Target, an acylphosphatase from an unclassified Candidatus Micrarchaeota archaeon: MACKRFVFEGRVQGVCFREKAARVARELGVKGWVRNLSGGGVECVVEGDAGEFLERVKNLSFPVRVDRVTQQDCAPERFDGFKVRASK
Starting binder, an antibody Fv with its heavy and light variable domains: VH: QVQLQESGPGLVKPSETLSLTCTVSGGSSSSSVYKYGWIRQPPGKGLEWIGSIYYNGGAEYNPSLKSRVTISVDTSKNQFSLKMNSMTAADTAVYYCAREEYTLVSPNVLEYVLNIKYWGQGTLVTVSS VL: QSALTQPPSVSGAPGQRVAISCTGSSANIGGNNLVHWYQQLPRTAPKLLIYGNSARASGVPDRFSGSQSGTSASLVITGLQPEDEADYFCQSYDSSLGAYVFGTGTKVTVL

Predicted starting complex, target first:
């Protein structure tokens, strides 16, 4: 299964982004994790339907505002569901 | 190709409420993945953002206008609307509806940025007694 | 309301280079506050020209280029053509205000 890494930038910290992304992940049945970055962004690693995950998460409602998102392939990992990780 | 068309009255009396509708056609079978906005331009002047609606969520408004503006969406008709209360002569402007999208920066970089990609043709609203 | 500052006008002869500055602040240009540019031909709606500081919108000739440095952005038109005569606006998001902000606008005149 393909693994994708996303970095979301904009108004994405302090707006319940991580919790909302985790809800999307559970609804889609995708595995991985989400965490805040010290630079102000949010990092996600996703295994499964990463395309639908991206579409749902970049379009989360106010107060979330995604101005930029980048994606890249990542090394396969073993994931147990979808988790919120401590900030990096 | 997506097209946006404003409709509504061209003349509004002072203190009345402006009501405009934007109809989205072409290229889109679902409005739930796009963000829509209203921008205005007084004659001979610059552009002012009024607000945007997250089609699957809430709305965000220019703080200077927030107290008298409401943006809403009707997904069954592929339409979104603007209501602006307490109109004055200073509100005379061309009103544009617009669609915001995430656009890929280049073919070789998987980076998407949010931008105001499509604009309607605009409708002049004059506030006069 | 805060606006991004642009020169009111610039002019050039056909074939020349013109540059349009867009000056802002740390709240509205730089980092996640990307700059976009719009062309507005006479009596028409604005049209997206440059997005994400430097990417050209579909159908935009490569003689249009955008850049951003510090709290300023620039639109450059090389090989100026008569059809380039228009108003040009920069736009970004001001994170302090929570609002989209537009530049004051620049009229490009082709001599």
């Amino acid at each position: 299964m393909a693994c994708k890494r996303f970095v979301f930038e904009g108004r994405v910290q302090g707006v319940c982004f991580r919790e909302k992304a985790a809800r999307v992940a559970r609804e889609l049945g995708v595995k991985g994790w989400v965490r805040n970055l010290s630079g102000g962004g949010v990092e996600c690693v996703v295994e499964g339907d990463a395309g639908e995950f991206l579409e749902r998460v970049k379009n989360l409602s106010f107060p979330v505002r995604v101005d930029r998102v980048t994606q890249q392939d990542c090394a396969p990992e073993r994931f147990d569901g979808f988790k919120v990780r401590a900030s990096k | 190709q997506v097209q946006l068309q404003e409709s509504g009255p061209g003349l509004v009396k002072p203190s009345e409420t402006l009501s405009l509708t934007c109809t989205v056609s072409g290229g889109s079978s679902s409005s739930s993945v796009y963000k829509y906005g209203w921008i205005r331009q007084p004659p001979g002047k610059g552009l002012e953002w009024i607000g945007s609606i997250y089609y699957n969520g809430g709305a965000e408004y220019n703080p200077s206008l927030k107290s008298r503006v409401t943006i809403s969406v009707d997904t069954s008709k592929n339409q979104f609307s603007l209501k602006m209360n307490s109109m004055t002569a200073a509100d005379t402007a061309v009103y544009y509806c617009a669609r915001e999208e995430y656009t890929l920066v280049s073919p070789n970089v998987l980076e998407y940025v949010l931008n105001i990609k499509y604009w309607g043709q605009g409708t002049l609203v004059t506030v006069s007694s | 309301q805060s606006a991004l500052t642009q020169p009111p006008s610039v002019s050039g002869a056909p074939g020349q280079r013109v540059a349009i500055s867009c000056t802002g602040s740390s709240a509205n240009i730089g980092g996640n506050n990307l700059v976009h540019w719009y062309q507005q031909l006479p009596r028409t709606a604005p049209k997206l020209l440059i997005y994400g500081n430097s990417a050209r919108a579909s159908g935009v000739p490569d003689r249009f280029s955008g850049s951003q440095s510090g709290t300023s952005a620039s639109l450059v038109i090389t090989g100026l053509q008569p059809e380039d005569e228009a108003d040009y606006f920069c736009q970004s998001y001001d994170s302090s205000l929570g609002a989209y902000v537009f530049g004051t606008g620049t009229k490009v005149t082709v001599l």

Acylphosphatases are small enzymes that hydrolyse acyl phosphates. The antibody's main footing was one strand of the target, Arg65 to Gln71. Heavy CDR-H3 ran along it, its residues Leu110, Tyr112 and Leu114 forming backbone-to-backbone hydrogen bonds with Gln71, Val69 and Asp67, while heavy Glu111 made a salt bridge with Arg68. Heavy Tyr102 reached the backbone of Lys58 and Val66. Heavy CDR-H2 covered the loop around Ser61 and Phe62, with Glu60 paired to Arg11. The light chain met Glu9, Arg11, Arg65 and Arg68. The surface is thus rich in positive charge, broken by the acidic Glu9 and Asp67. Residues are numbered sequentially along each chain.

The structures and the binding changes described here are a computational model's predictions; none was observed in an experiment.

The first variant carried K35I in heavy CDR-H1. K35I in the binder was predicted to lower affinity for the target. Lys35 had only grazed the target's Val66, and Ile35 made no lasting contact at all. The change replaced a charged side chain with a greasy one, but so slight a contact does not explain the loss. The parent stayed as it was.

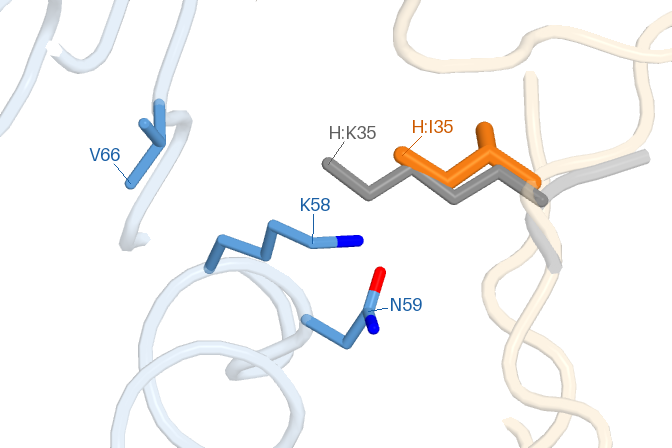
Heavy K35I beside target residues Lys58, Asn59 and Val66, with the old side chain in gray, the new one in orange and the target's residues in blue. In every panel, a dashed line is a polar contact in that particular model; a bond that most other predictions lack is treated as absent in the text.

The next variant carried Y93E in light CDR-L3. Summed up in a word, Y93E was, by prediction, worse, and by a wide margin. Tyr93 had hydrogen-bonded to the target's Arg11 and lain against Arg65. Glu93 kept the contact with Arg65 and added a salt bridge to it, but it lost Arg11 and brought its negative charge close to the target's Asp67. That repulsion may have outweighed the new salt bridge. The parent kept Tyr93.

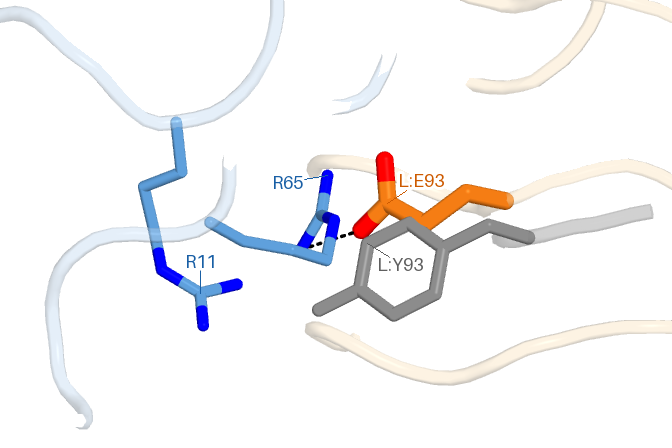
Light Y93E beside target residues Arg11 and Arg65.

L110Q followed, in heavy CDR-H3. The predicted binding outcome for L110Q, with the parent as the point of comparison, was a gain. Leu110 had paired its backbone with the target's Gln71 and rested its side chain there. Gln110 kept both contacts and added a side-chain hydrogen bond to Gln71. A polar side chain probably suits this polar neighbor better than leucine does. L110Q was carried into the parent.

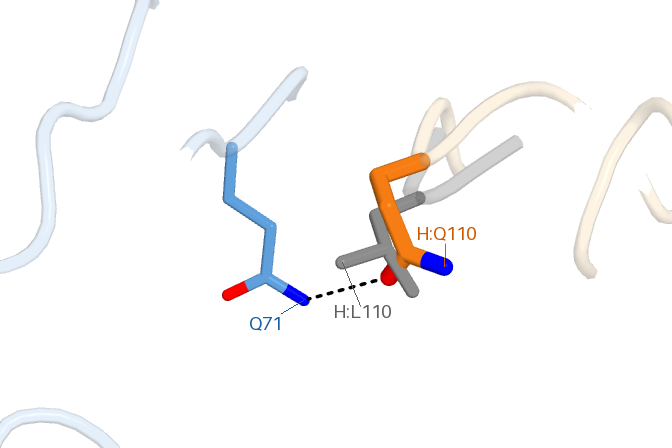
Heavy L110Q beside target residue Gln71.

The next variant carried Y102W, also in heavy CDR-H3. Y102W against the target: strongly unfavorable, as modelled. Tyr102 had touched Lys58 and Val66 and hydrogen-bonded to the backbone of both. Trp102 spread over Lys58, Val66, Asp67, Arg68 and Val69 and gained a hydrogen bond to Asn59, but gave up both backbone bonds. More contact did not mean better binding here; the indole may simply be too bulky for the site. Tyr102 remained in the parent.

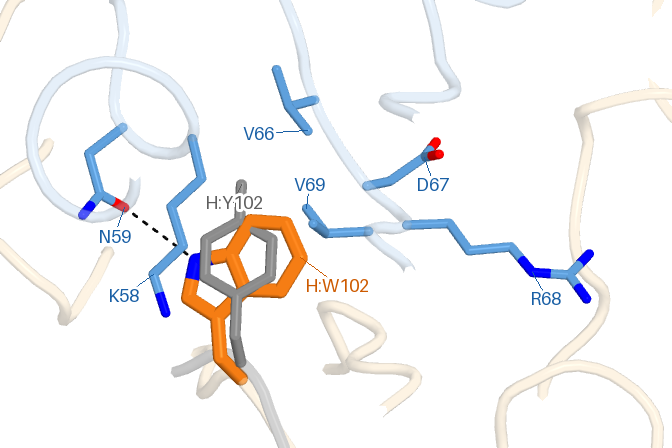
Heavy Y102W beside target residues Lys58, Asn59, Val66, Asp67, Arg68 and Val69.

Then came L34Y in light CDR-L1. L34Y in the binder was predicted to lower affinity for the target greatly. Leu34 had only brushed Asp67 and Arg68, whereas Tyr34 lay against Arg68 and hydrogen-bonded to it. Meanwhile light Asn32 lost its contact with the target's Gly10. That small loss hardly accounts for so large a drop, and the contacts leave it unexplained. The parent kept Leu34.

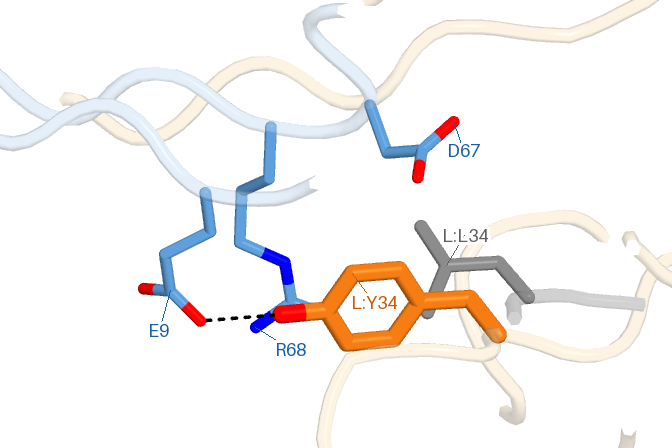
Light L34Y beside target residues Glu9, Asp67 and Arg68.

The next variant combined heavy V33S, E60S and L114N with light L34N. In a word, the set was predicted to be worse, again by far. Val33 had touched the target's Glu55 and offered a backbone hydrogen bond to Asn59; Ser33 kept only faint contact. Ser60 likewise lost most of Glu60's hold on Phe62. Asn114 preserved the contacts with Asp67, and Asn34 gained a hydrogen bond to Arg68. Elsewhere, light Tyr93 lost its bond to Arg11. The smaller side chains at 33 and 60 may have cost contact, but the four changes cannot be separated. None was kept.

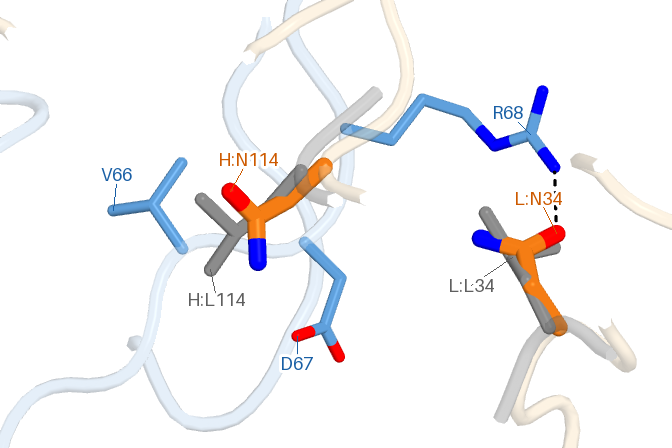
Heavy L114N and light L34N beside target residues Val66, Asp67 and Arg68.

Another set of four joined heavy Y54W and E111W to light L34K and Y93W. The predicted binding outcome for the set, with the parent as the point of comparison, was a heavy loss. The model found no reliable placement for this variant, so its new contacts cannot be read. At stake in the parent were Tyr54 against Asn59 and Ser61, Glu111 in its salt bridge with Arg68, and Tyr93 bonded to Arg11. Replacing Glu111 with tryptophan removed the charge that paired with Arg68, a plausible part of the damage. The parent was unchanged.

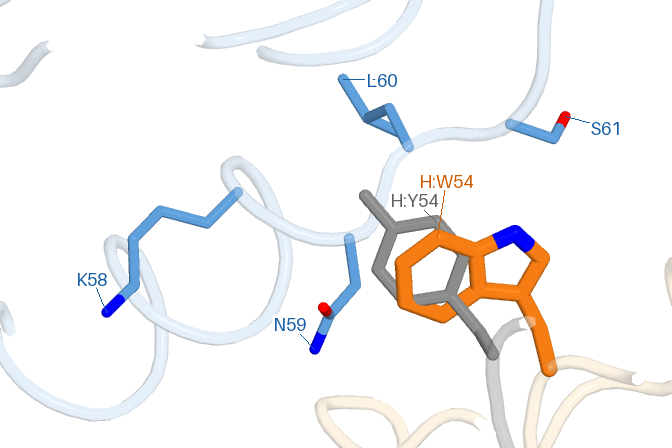
Heavy Y54W beside target residues Lys58, Asn59, Leu60 and Ser61.

The next set held heavy Y54R, Y102G and Y112L with light Y93H. The set against the target: strongly unfavorable, as modelled. Again no dependable pose emerged. The parent's four tyrosines had met Asn59 and Ser61 from position 54, Lys58 and Val66 from 102, Val69 from 112, and Arg11 and Arg65 from light 93. Removing four aromatic rings at once may have stripped away too much contact, though the share of each change is unknown. All four tyrosines stayed.

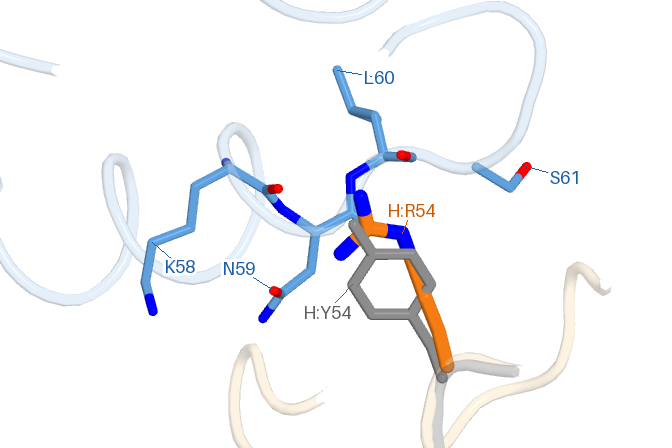
Heavy Y54R, laid onto the earlier design's pose, beside target residues Lys58, Asn59, Leu60 and Ser61.

Next, heavy Q110Y, Y112W and V113H were combined with light Y93W. Together they were predicted to lower affinity for the target greatly. Tyr110 kept its backbone pairing with Gln71 but lost the side-chain hydrogen bond. Trp112 widened its contact to Leu54, Val69 and Gln71, His113 still met Arg68, and Trp93 kept Arg65 but lost Arg11. Two side-chain hydrogen bonds were therefore exchanged for aromatic surface, which may have been a poor trade. The parent was retained.

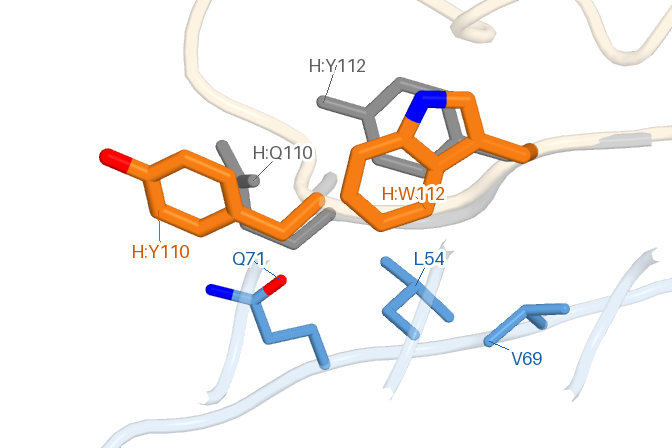
Heavy Y112W and Q110Y beside target residues Leu54, Val69 and Gln71.

The following variant returned to heavy CDR-H3 with Y102H. In a word, Y102H was predicted to be better. His102 kept Tyr102's contacts with Lys58 and Val66 and its hydrogen bond to the backbone of Val66, giving up the one to Lys58. Elsewhere, heavy Tyr112 settled against Val69 and light Tyr100 regained Arg65, while heavy Val113 lost Arg68. A smaller ring that can still hydrogen-bond seems to fit this spot. Y102H joined the parent.

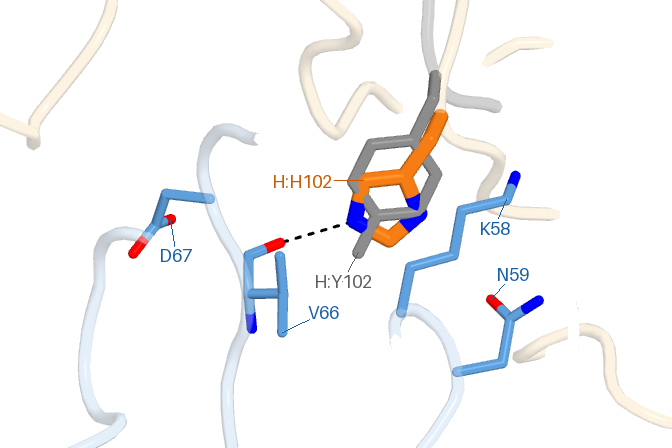
Heavy Y102H beside target residues Lys58, Asn59, Val66 and Asp67.

Then heavy E60W, H102D and Y112L were combined with light N32Y. The predicted binding outcome for the set, with the parent as the point of comparison, was a large loss. Trp60 covered Phe62 and Arg65 but lost Glu60's salt bridge with Arg11. Asp102 gained a salt bridge with Lys58 but lost Val66, and Leu112 kept only its backbone pairing with Val69. Tyr32 reached Gly39, Gly40 and Gly41. Losing the charge opposite Arg11 may have hurt, but the set does not isolate it. The parent stood.

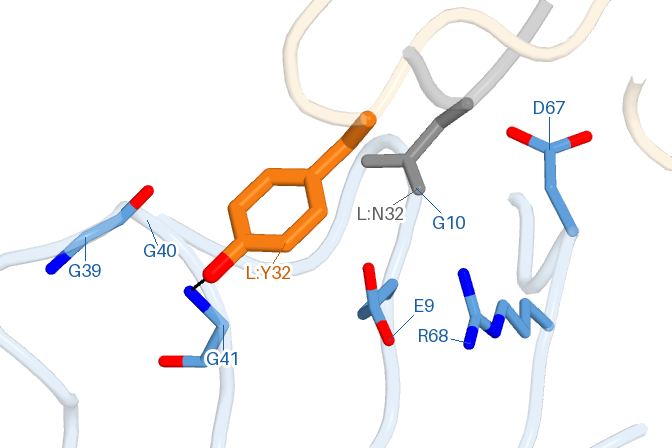
Light N32Y beside target residues Glu9, Gly10, Gly39, Gly40, Gly41, Asp67 and Arg68.

The next variant combined heavy N56D, E60D and N115V with light Y93R. The set against the target: favorable, as modelled. Asn56 had hydrogen-bonded to Ser61; Asp56 touched Ser61 and bonded to the backbone of Phe62. Asp60 kept the salt bridge with Arg11 while losing Phe62. Position 115 had no steady contact before or after. Arg93 remained against Arg65 despite the like charge, and lost Arg11, to which heavy Tyr54 now bonded. Retaining an acid opposite Arg11 probably helped, but no single change can claim the gain. All four entered the parent.

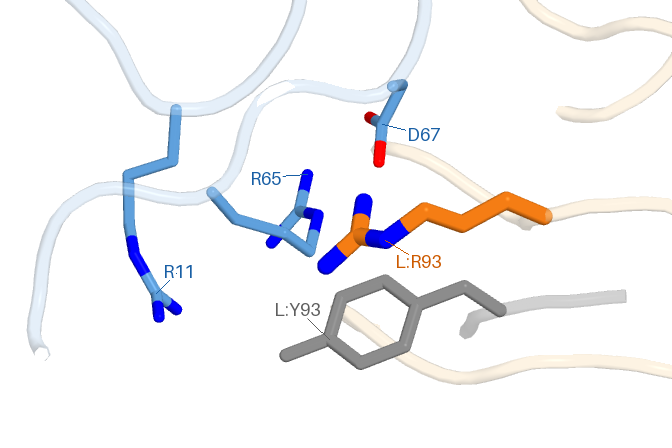
Light Y93R beside target residues Arg11, Arg65 and Asp67.

Heavy D56T, G58L and Y112S were then tried with light G31N. Together they were predicted to lower affinity for the target greatly. No trustworthy pose was obtained. In the parent, Asp56 held Ser61 and the backbone of Phe62, and Tyr112 covered Leu54 and Val69; Gly58 and Gly31 made only marginal contact. Serine is too small to replace tyrosine's surface, which may have contributed. The parent did not change.

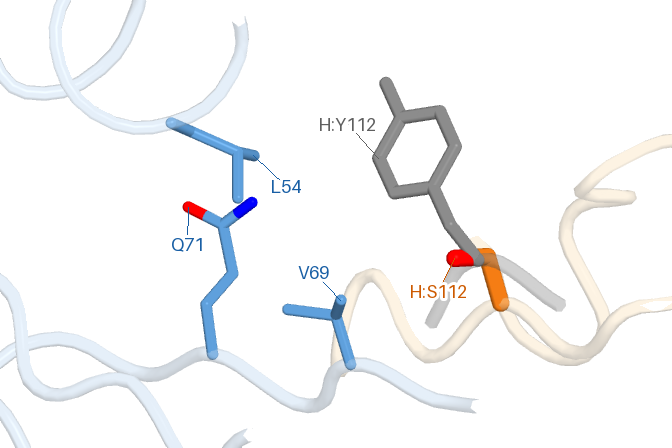
Heavy Y112S beside target residues Leu54, Val69 and Gln71.

Position 112 was next changed alone, with heavy Y112E. In a word, Y112E was predicted to be neutral. Glu112 gave up Tyr112's contacts with Leu54 and Val69 but formed a salt bridge with Lys58, and its backbone pairing with Val69 survived. The new charge pair plausibly offset the lost aromatic contact. With no advantage predicted, the parent kept Tyr112.

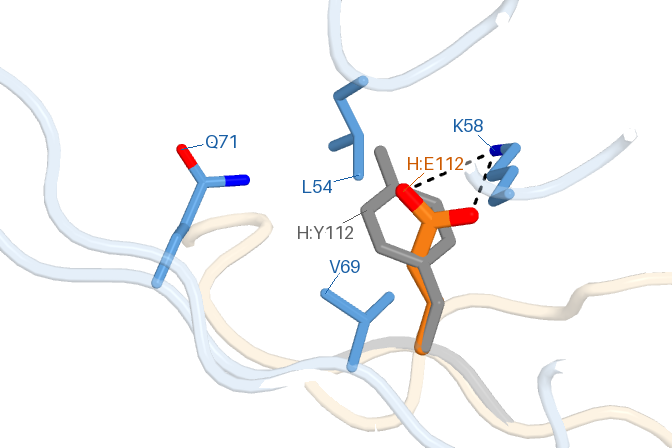
Heavy Y112E beside target residues Leu54, Lys58, Val69 and Gln71.

The last variant combined heavy Y54P, G58L and A59D with light L34F. The predicted binding outcome for the set, with the parent as the point of comparison, was a severe loss. Pro54 kept only Ser61, losing Tyr54's contacts with Phe62 and Val64 and its hydrogen bonds to Arg11 and the backbone of Val64. Leu58 gained Phe62, Asp59 changed little, and Phe34 still met Arg68. Proline's side chain cannot hydrogen-bond, a likely part of the loss. The parent therefore stood as the best design, carrying heavy L110Q, Y102H, N56D, E60D and N115V with light Y93R.

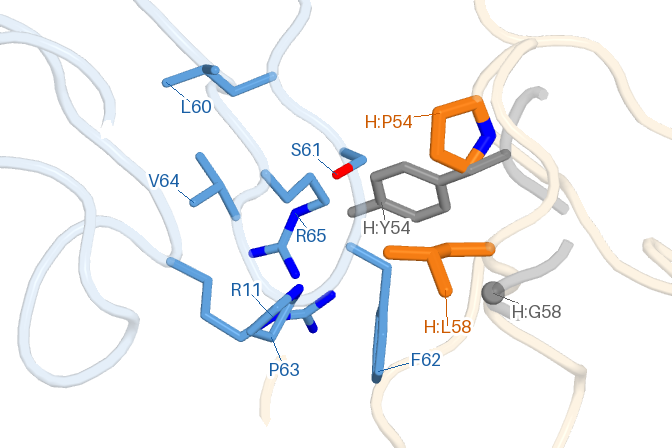
Heavy Y54P and G58L beside target residues Arg11, Leu60, Ser61, Phe62, Pro63, Val64 and Arg65.

Final binder, heavy and light variable domains: VH: QVQLQESGPGLVKPSETLSLTCTVSGGSSSSSVYKYGWIRQPPGKGLEWIGSIYYDGGADYNPSLKSRVTISVDTSKNQFSLKMNSMTAADTAVYYCAREEHTLVSPNVQEYVLVIKYWGQGTLVTVSS VL: QSALTQPPSVSGAPGQRVAISCTGSSANIGGNNLVHWYQQLPRTAPKLLIYGNSARASGVPDRFSGSQSGTSASLVITGLQPEDEADYFCQSRDSSLGAYVFGTGTKVTVL

This design was predicted to bind far better than the starting one, with a confidently modelled interface.

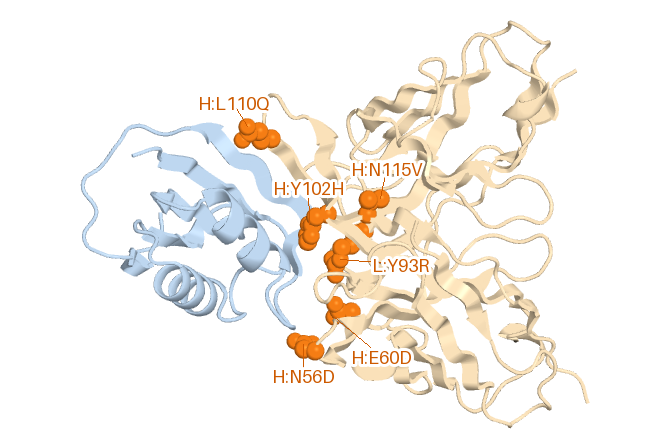
The whole final complex, with the target in pale blue, the binder in pale orange and the side chains that differ from the start as orange spheres.

What the predictions favor for this target is a heavy chain that lines the strand from Arg65 to Gln71 and places acids opposite its arginines. Glu111 belongs against Arg68, and an acid at heavy 60 against Arg11; serine and tryptophan at 60 appeared only in losing sets. At 110, a polar side chain able to bond Gln71 is favored over leucine. At 102, a modest ring that can hydrogen-bond is favored, and tryptophan is best avoided. Position 112 accepts tyrosine or glutamate about equally.

Heavy Tyr54 is worth keeping for its contacts with the loop from Ser61 to Val64, since every set that replaced it lost, though never in isolation. Aspartate at 56 and arginine at light 93 came with a gain, but only as part of a set; glutamate at light 93 is the clearer warning. Light Leu34 is best left alone: tyrosine there was predicted to be much worse by itself, and other replacements appeared only in losing sets. Above all, added bulk or extra contacts should not be mistaken for better predicted binding.